# Minibinder variants against a cyclic nucleotide-binding domain-containing protein

The target was a cyclic nucleotide-binding domain-containing protein.

Target sequence: MDAAHLKSISLFAPLADEDLNVIAAFAEEVSVPEGKKLINEGDYAYELMAIEEGTARVERGGEHVADLKAGDFFGEVGVVESERRNASVIATSPMRLIVLTRWEIKRLEKRVPEAIEQLRSAIEQRRPQLESHSG

Starting binder sequence: SPEDRAVREIEEYARRELKEVESDDDFTDLVFALFYKASPVKSYRLQQRLGDVALRVLSTVKSEKLRRRAQEMKEAFDEKMRREQ

Predicted starting complex, target first:
């Protein structure tokens, strides 16, 4: 895919252009219709999704908790530990997404390790805080 | 055709990426990635065609254990896709 599309996404925008070219070789652009459930609450995390165009809603336990729009991202960079998705994400418009699977992130860790570390840090800063429920 | 191109692309991807697998966990992650590539917003018929091609490439590994795992994961994936229809 085109690295310029990655530059438009807040998660990827801070990365060096040469790293974006490498990531763009692994990333896939996907179109989905309105109503498509992109992530199911309770499933294991296997992909990161960034929104190039369109909108989505985030639900937890059936309740609306957030809206997502172009430039936003959701999902998982990779597995440090096995984690289940803590929310569902449903398309509320036709969408174009940029997708990286866990396998592709593993491949990128070998090619652009500092860029992937930067992505993990950015995702951790944005990750929805679960209150001390795990206690 | 667009469908034939998609089949060639997933086959080529699977063959290339399989060479990079270094562990059973890597293999499992690749299996998910391949079925993910077969799944998004495509006709159910094309989705099955892509999954079958991916499984055929995955089944070229020498490990019987990993071949069986890929088959089991395909069966689970197919069941999930049927439920989401």
């Amino acid at each position: 895919m085109d690295a310029a599309h990655l530059k438009s996404i807040s998660l990827f925008a801070p990365l060096a252009d040469e790293d974006l070219n490498v990531i763009a070789a692994f990333a896939e652009e996907v179109s989905v219709p309105e109503g498509k459930k992109l992530i199911n609450e309770g499933d294991y995390a296997y992909e990161l999704m960034a929104i190039e165009e369109g909108t989505a809603r985030v639900e937890r336990g059936g309740e609306h908790v957030a809206d997502l729009k172009a430039g936003d991202f959701f999902g998982e960079v990779g597995v440090v530990e096995s984690e289940r998705r803590n929310a569902s994400v449903i398309a509320t418009s036709p969408m174009r997404l940029i997708v990286l699977t866990r396998w592709e992130i593993k491949r990128l860790e070998k090619r652009v390790p500092e860029a992937i570390e930067q992505l993990r840090s950015a995702i951790e800063q944005r990750r929805p805080q679960l209150e001390s429920h795990s206690g | 055709s667009p469908e034939d191109r998609a089949v060639r692309e997933i086959e080529e991807y699977a063959r290339r990426e399989l060479k990079e697998v270094e562990s059973d966990d890597d293999f499992t992650d690749l299996v998910f990635a391949l079925f993910y590539k077969a799944s998004p917003v495509k006709s159910y018929r094309l989705q099955q065609r892509l999954g079958d091609v991916a499984l055929r490439v995955l089944s070229t590994v020498k490990s019987e254990k990993l071949r069986r795992r890929a088959q089991e994961m395909k069966e689970a994936f197919d069941e999930k896709m049927r439920r989401e229809q």

All structures and effects on binding described here were computed rather than measured, and they may be mistaken.

## Binder helix 2 and the opposing target surface

F32H+R68E was predicted to strengthen binding, and this variant became the running best. In binder helix 2, F32 had rested against target Y46; histidine kept that contact and added a hydrogen bond to the tyrosine. Position 68, in helix 4, made no lasting target contact as either residue. The polar ring was thus the likelier source of the gain, though it was not tested alone.

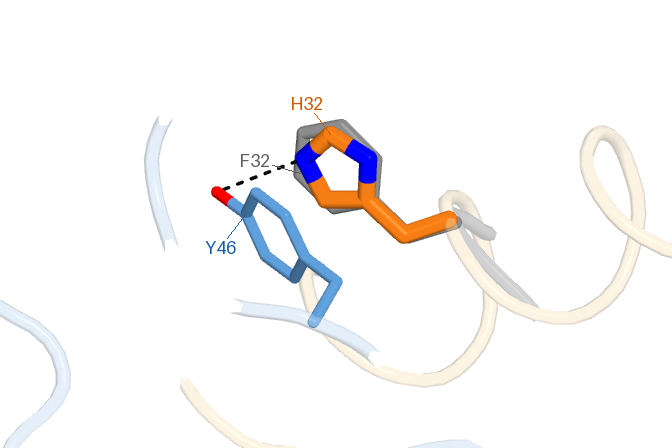
Binder substitution F32H beside target Y46, with the old side chain in gray, the new one in orange and the target in blue. These views use one predicted model apiece and draw its polar contacts as dashes; only those that persist from model to model count as bonds in the text.

D26F+K37S was predicted to diminish binding sharply. In helix 2, D26 had lain against target W103 and formed a salt bridge with target K106, while K37 had paired with target E28 and E104. Neither replacement carried a charge to sustain those pairings. The variant could not be placed reliably on the target, so its contacts were unknown.

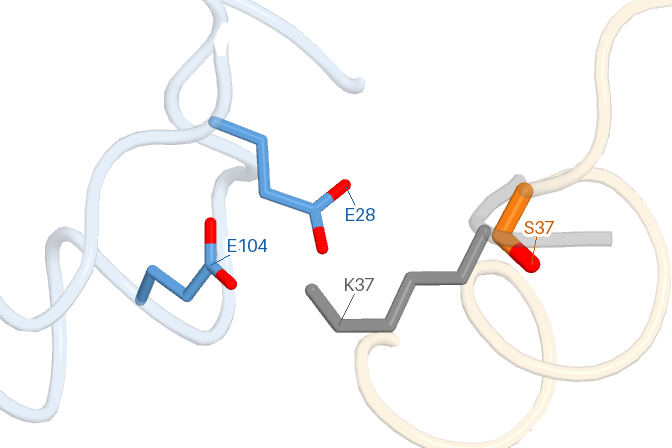
K37S near target E28 and E104, with the variant overlaid on the earlier design's pose.

For D29Q+E84F, the predicted effect was deleterious. Glutamine at helix 2 position 29 still leaned on target R102 and W103, but lacked the aspartate's salt bridges to target R102 and K106. In helix 4, E84F gave up a salt bridge to target K36. Both substitutions removed an acid facing a basic residue, and either could have contributed.

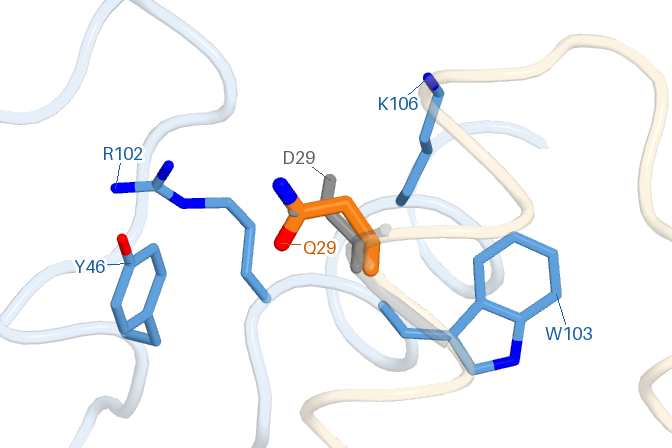
D29Q among target Y46, R102, W103 and K106.

A33V+K37Q was predicted to weaken binding severely. Valine touched target T101 and W103, as A33 had in the middle of helix 2. Glutamine replaced the salt bridges of K37 with only a hydrogen bond to target E28. Binder Y36 also lost contact with target E47 and V99, suggesting that added bulk, lost charge or both had disturbed the seating of the helix.

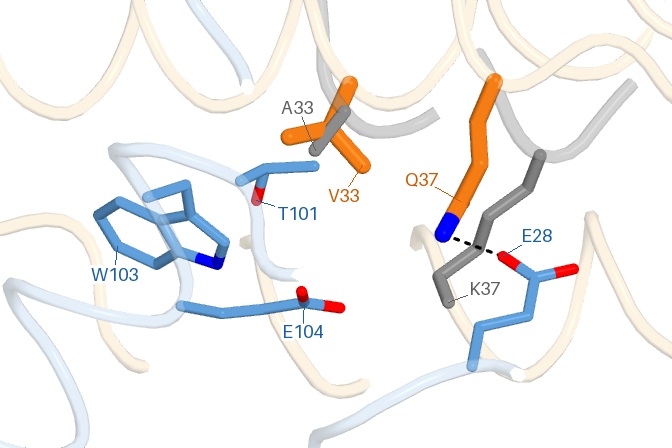
A33V and K37Q with target E28, T101, W103 and E104.

V21S+E84K was predicted to be neutral. Serine in the binder loop after helix 1 only grazed target W103, where valine had packed. Lysine at 84 turned the salt bridge with target K36 into a close approach of like charges. That both changes were absorbed suggested that neither original contact was essential.

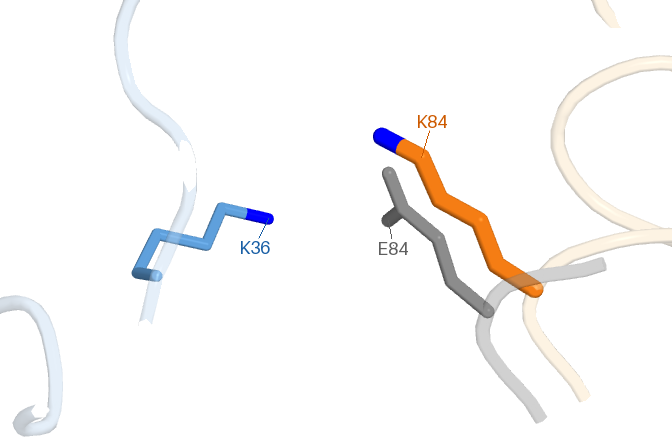
E84K next to target K36.

Binding was predicted to weaken with H32L+K37R. Leucine stayed against target Y46 but could not hydrogen-bond to it. Arginine preserved the salt bridges to target E28 and E104, packed against E28 and added a hydrogen bond to the backbone of target F26. With the charge pairing intact, suspicion fell mainly on the loss of histidine.

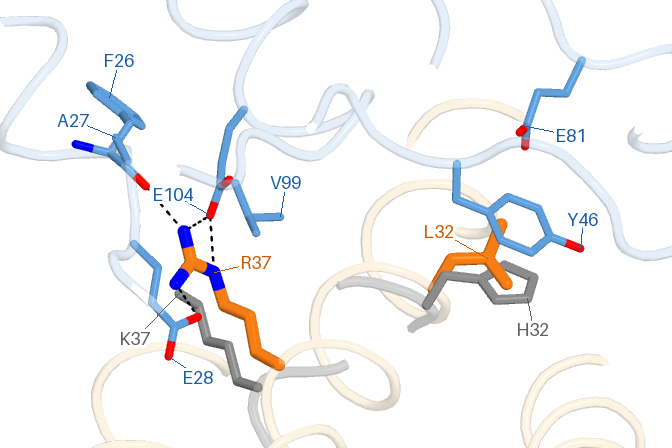
H32L and K37R with nearby target residues, including F26, E28, Y46 and E104.

## Binder position 20 and the middle of helix 2

E20V+A33L was predicted to be damaging. In helix 1, valine lay against target W103 and R107, just as E20 had. Leucine at 33 kept the alanine's contacts with target T101 and W103 and extended to E104. No lost contact explained the result, although a larger side chain may have fitted poorly between helix and target.

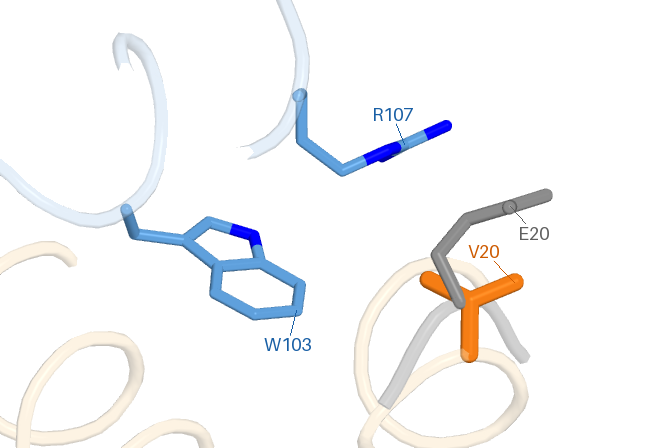
E20V beside target W103 and R107.

E20Y+K37R was predicted to be tolerated, with essentially no change in binding. Tyrosine took over the packing on target W103 and R107, and arginine again paired with target E28 and E104. Position 37 therefore appeared to accept either long, positively charged side chain, which also pointed to H32L as the liability in the earlier arginine variant.

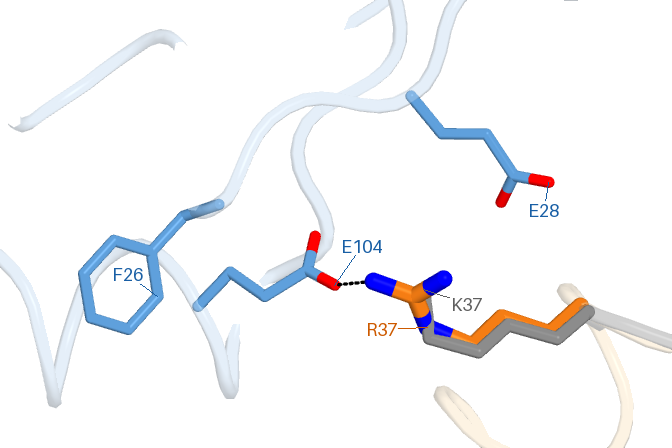
K37R with target F26, E28 and E104.

D4E+Y36F was predicted to boost binding, and both substitutions were carried into the running best. In helix 2, Y36 had packed against target E47, M49 and V99; phenylalanine retained these contacts and also reached target V30. Removing the hydroxyl plausibly suited this largely nonpolar patch. Position 4, in helix 1, had no steady contact before or after, though a contribution from it could not be excluded.

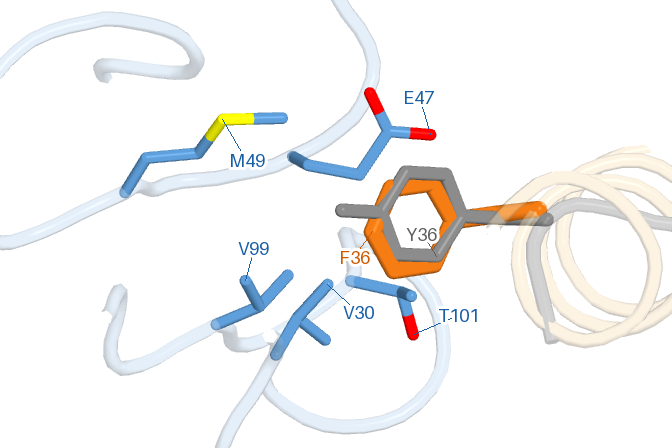
Y36F among target V30, E47, M49, V99 and T101.

A large drop in binding was predicted for E20T+F36L. Threonine scarcely reached target W103 and R107. Leucine left the patch formed by target V30, E47, M49 and V99 and settled against T101, while binder Y13 lost its hydrogen bond to target E104. Packing had thinned on both helices, so the loss could not be assigned to one substitution.

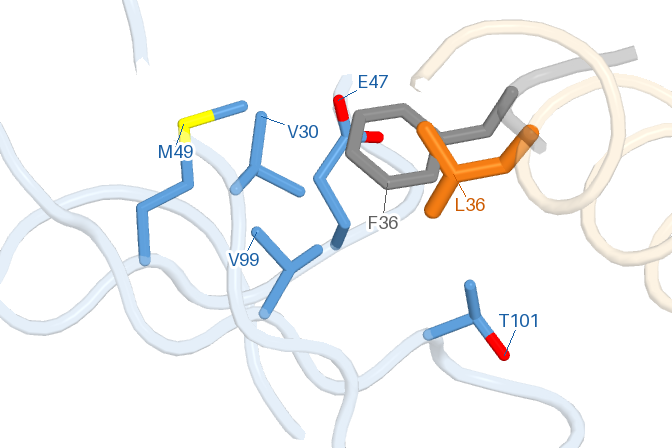
F36L with target V30, E47, M49, V99 and T101.

## Target K106, R102 and Y46

D26S+E84L was predicted to be strongly deleterious. Serine made only marginal contact with target W103 and K106, losing the aspartate's packing and salt bridge. Leucine at 84 hardly touched target K36. Because an earlier variant had tolerated even a charge reversal at 84, D26S was the more probable cause.

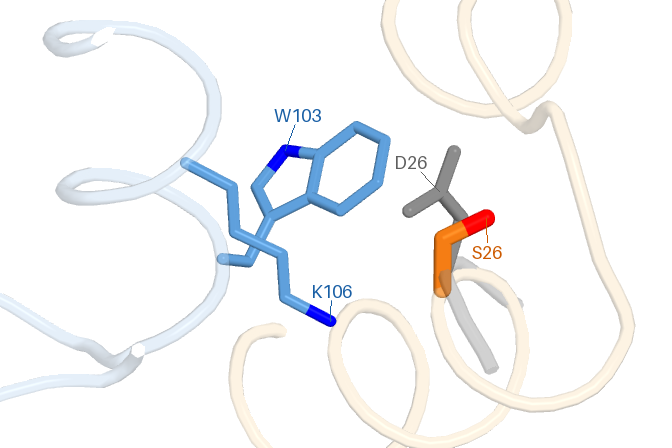
D26S near target W103 and K106.

D26N+D29H was predicted to diminish binding. Asparagine still rested on target W103, and histidine packed on target R102 and W103 while hydrogen-bonding to R102. The salt bridges to target R102 and K106 were gone, however. Similar packing and a hydrogen bond apparently could not replace negative charge opposite this basic surface.

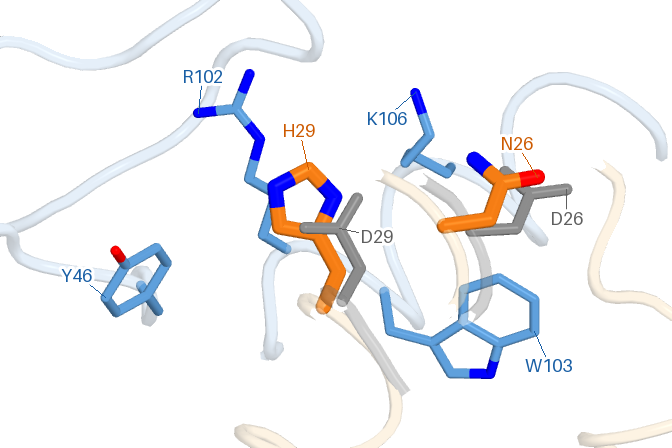
D26N and D29H with target Y46, R102, W103 and K106.

The prediction for D25S+H32F was weaker binding. In helix 2, serine gained a hydrogen bond to target K106, which D25 had only brushed. Phenylalanine spread across target Y46, E47 and T101, whereas histidine had touched only Y46. Meanwhile, binder Y13 and K37 lost their bonds to target E104, and binder F36 lost contact with target E47. The local gains seemed to come at the expense of the wider fit.

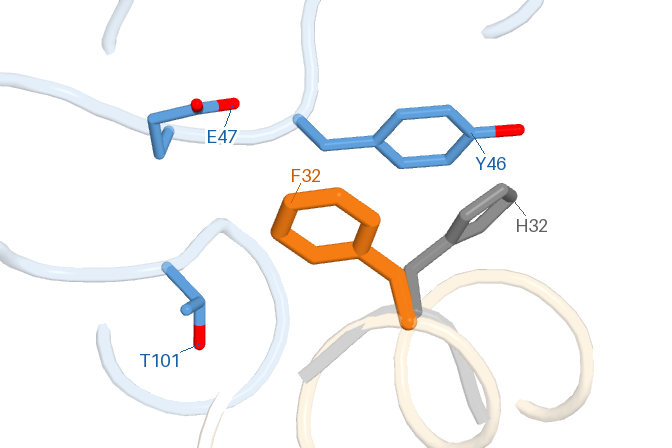
H32F against target Y46, E47 and T101.

## Binder helix 1 and its partners on helix 2

E20I+F36I was predicted to have a neutral effect. Isoleucine at 20 maintained the packing on target W103 and R107. At 36, it exchanged target V30, M49 and V99 for Y46 and T101 while keeping E47. An aromatic ring was evidently not required there, perhaps because isoleucine found broader alternative packing than leucine had.

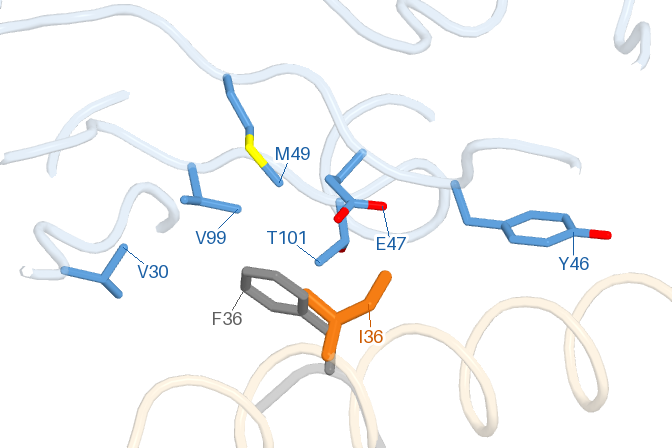
F36I with target V30, Y46, E47, M49, V99 and T101.

With E17H+E20R, binding was predicted to diminish. Histidine at helix 1 position 17 kept the glutamate's hydrogen bond and packing with target W103, but lost its salt bridge to target R107. Arginine at 20 preserved its packing while placing a positive charge close to that same R107. Together they probably traded attraction for repulsion.

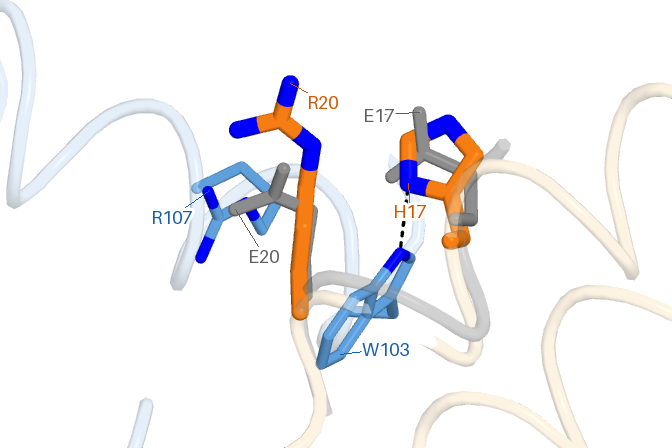
E17H and E20R facing target W103 and R107.

E20D+A33G was predicted to be deleterious. Aspartate kept the packing at 20 and added a salt bridge to target R107, and binder H32 gained a hydrogen bond to target E47. Glycine, however, lost the alanine's contact with target W103 and only skimmed E47 and T101. The missing methyl group, along with glycine's tendency to destabilize helices, may have outweighed the new bonds.

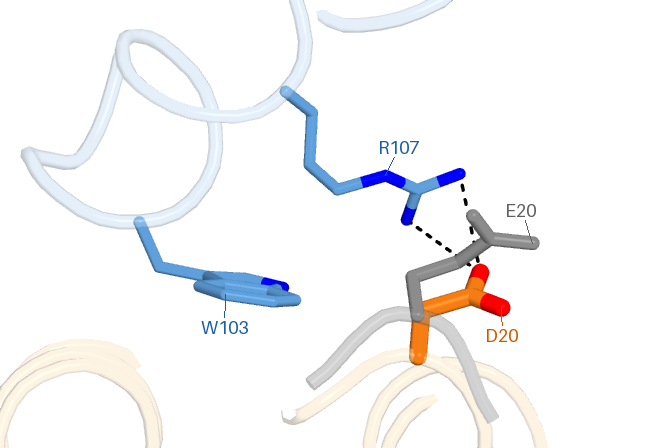
E20D beside target W103 and R107.

Y13F+L30G was predicted to be highly damaging. Phenylalanine lacked the hydroxyl through which Y13, in helix 1, had bonded to target E104. Glycine removed the helix 2 side chain that L30 had pressed against target W103. No trustworthy bound arrangement emerged, leaving the share of each loss unresolved.

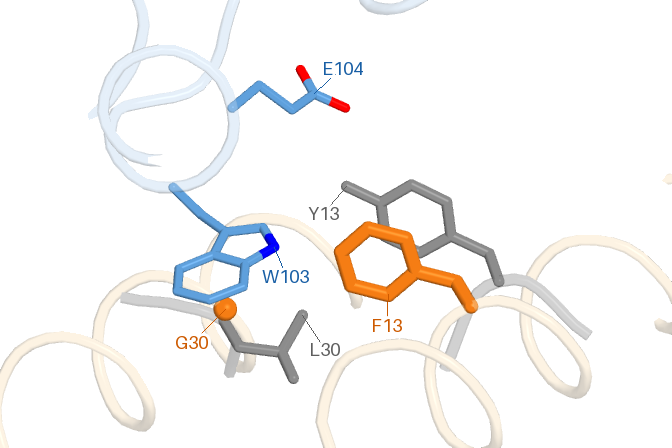
Y13F and L30G near target W103 and E104, with the variant overlaid on the earlier design's pose.

## Binder contacts with target V30, T101 and W103

P40T+V41P was predicted to be advantageous, making it the new running best. At the end of helix 2, threonine packed against target V30 as proline had. Position 41, in the following loop, had no sustained target contact in either form. The contacts did not account for the gain; moving the proline from helix to loop may have suited the binder's backbone.

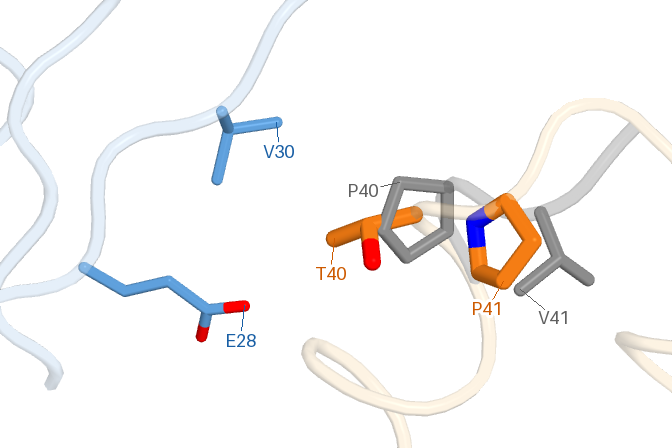
P40T and V41P near target E28 and V30.

E17M+A33I was predicted to weaken binding greatly. Methionine lay against target W103 but lost the glutamate's hydrogen bond to it and its salt bridge to target R107. Isoleucine touched target T101 but no longer W103. The binder shifted: its D29 lost target K106, and its F36 moved from target E47 and V99 to V30. New hydrogen bonds from binder H32 to target E47 and binder S39 to target K36 apparently did not compensate.

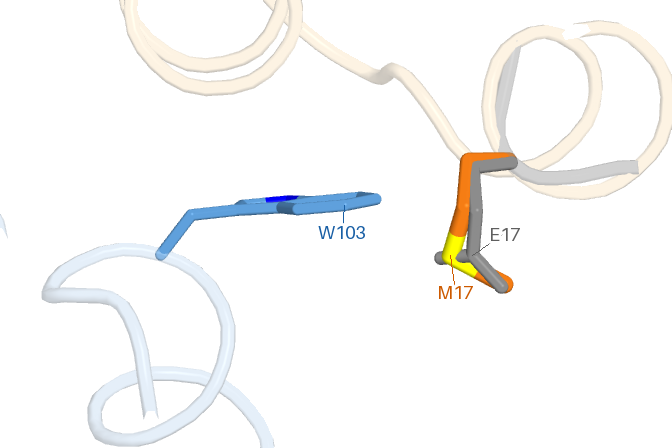
E17M beside target W103, with the old binder overlaid on the new pose.

## The resulting design

The best design overall carried D4E+F32H+Y36F+P40T+V41P+R68E. It was predicted to bind far more strongly than the starting binder, and its interface was modelled with confidence.

Final binder sequence: SPEERAVREIEEYARRELKEVESDDDFTDLVHALFFKASTPKSYRLQQRLGDVALRVLSTVKSEKLRERAQEMKEAFDEKMRREQ

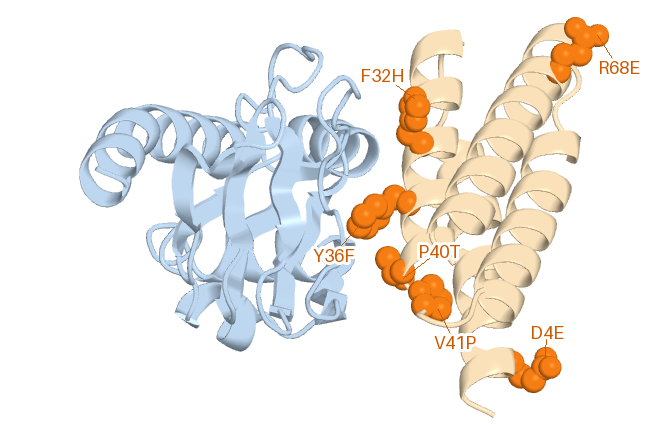
The whole final complex, with the target in pale blue, the binder in pale orange and side chains that differ from the start as orange spheres.

## What the target wants from a binder

Substitutions were always made in pairs, so preferences at single positions remained inferences.

The predictions favored enclosing target W103, with binder E20, V21, D26, D29, L30 and A33 packed against it and E17 hydrogen-bonded to it. Alanine suited position 33 best, as every variant with glycine, valine, leucine or isoleucine there fared worse. Position 20 was more permissive and accepted tyrosine or isoleucine.

They also favored complementary charge: binder E17 opposite target R107, D26 opposite K106, D29 opposite R102 and K106, and lysine or arginine at 37 opposite E28 and E104. Binder Y13 supplied a hydrogen bond to target E104. The salt bridge from binder E84 appeared dispensable, and that from binder E22 to target K110 was never tested.

Along the rest of helix 2, the predictions preferred histidine at 32 against target Y46, although its hydrogen bond did not persist in the final model. They favored phenylalanine at 36 against target E47, M49 and V99, with isoleucine tolerated, and threonine at 40 against target V30, followed by proline.

The changes to avoid, on these predictions, were removing the charge at binder positions 17, 26, 29 or 37, resizing A33, and stripping the Y13 hydroxyl together with the L30 side chain. Variants with arginine or threonine at 20, or leucine at 32 or 36, were also disfavored.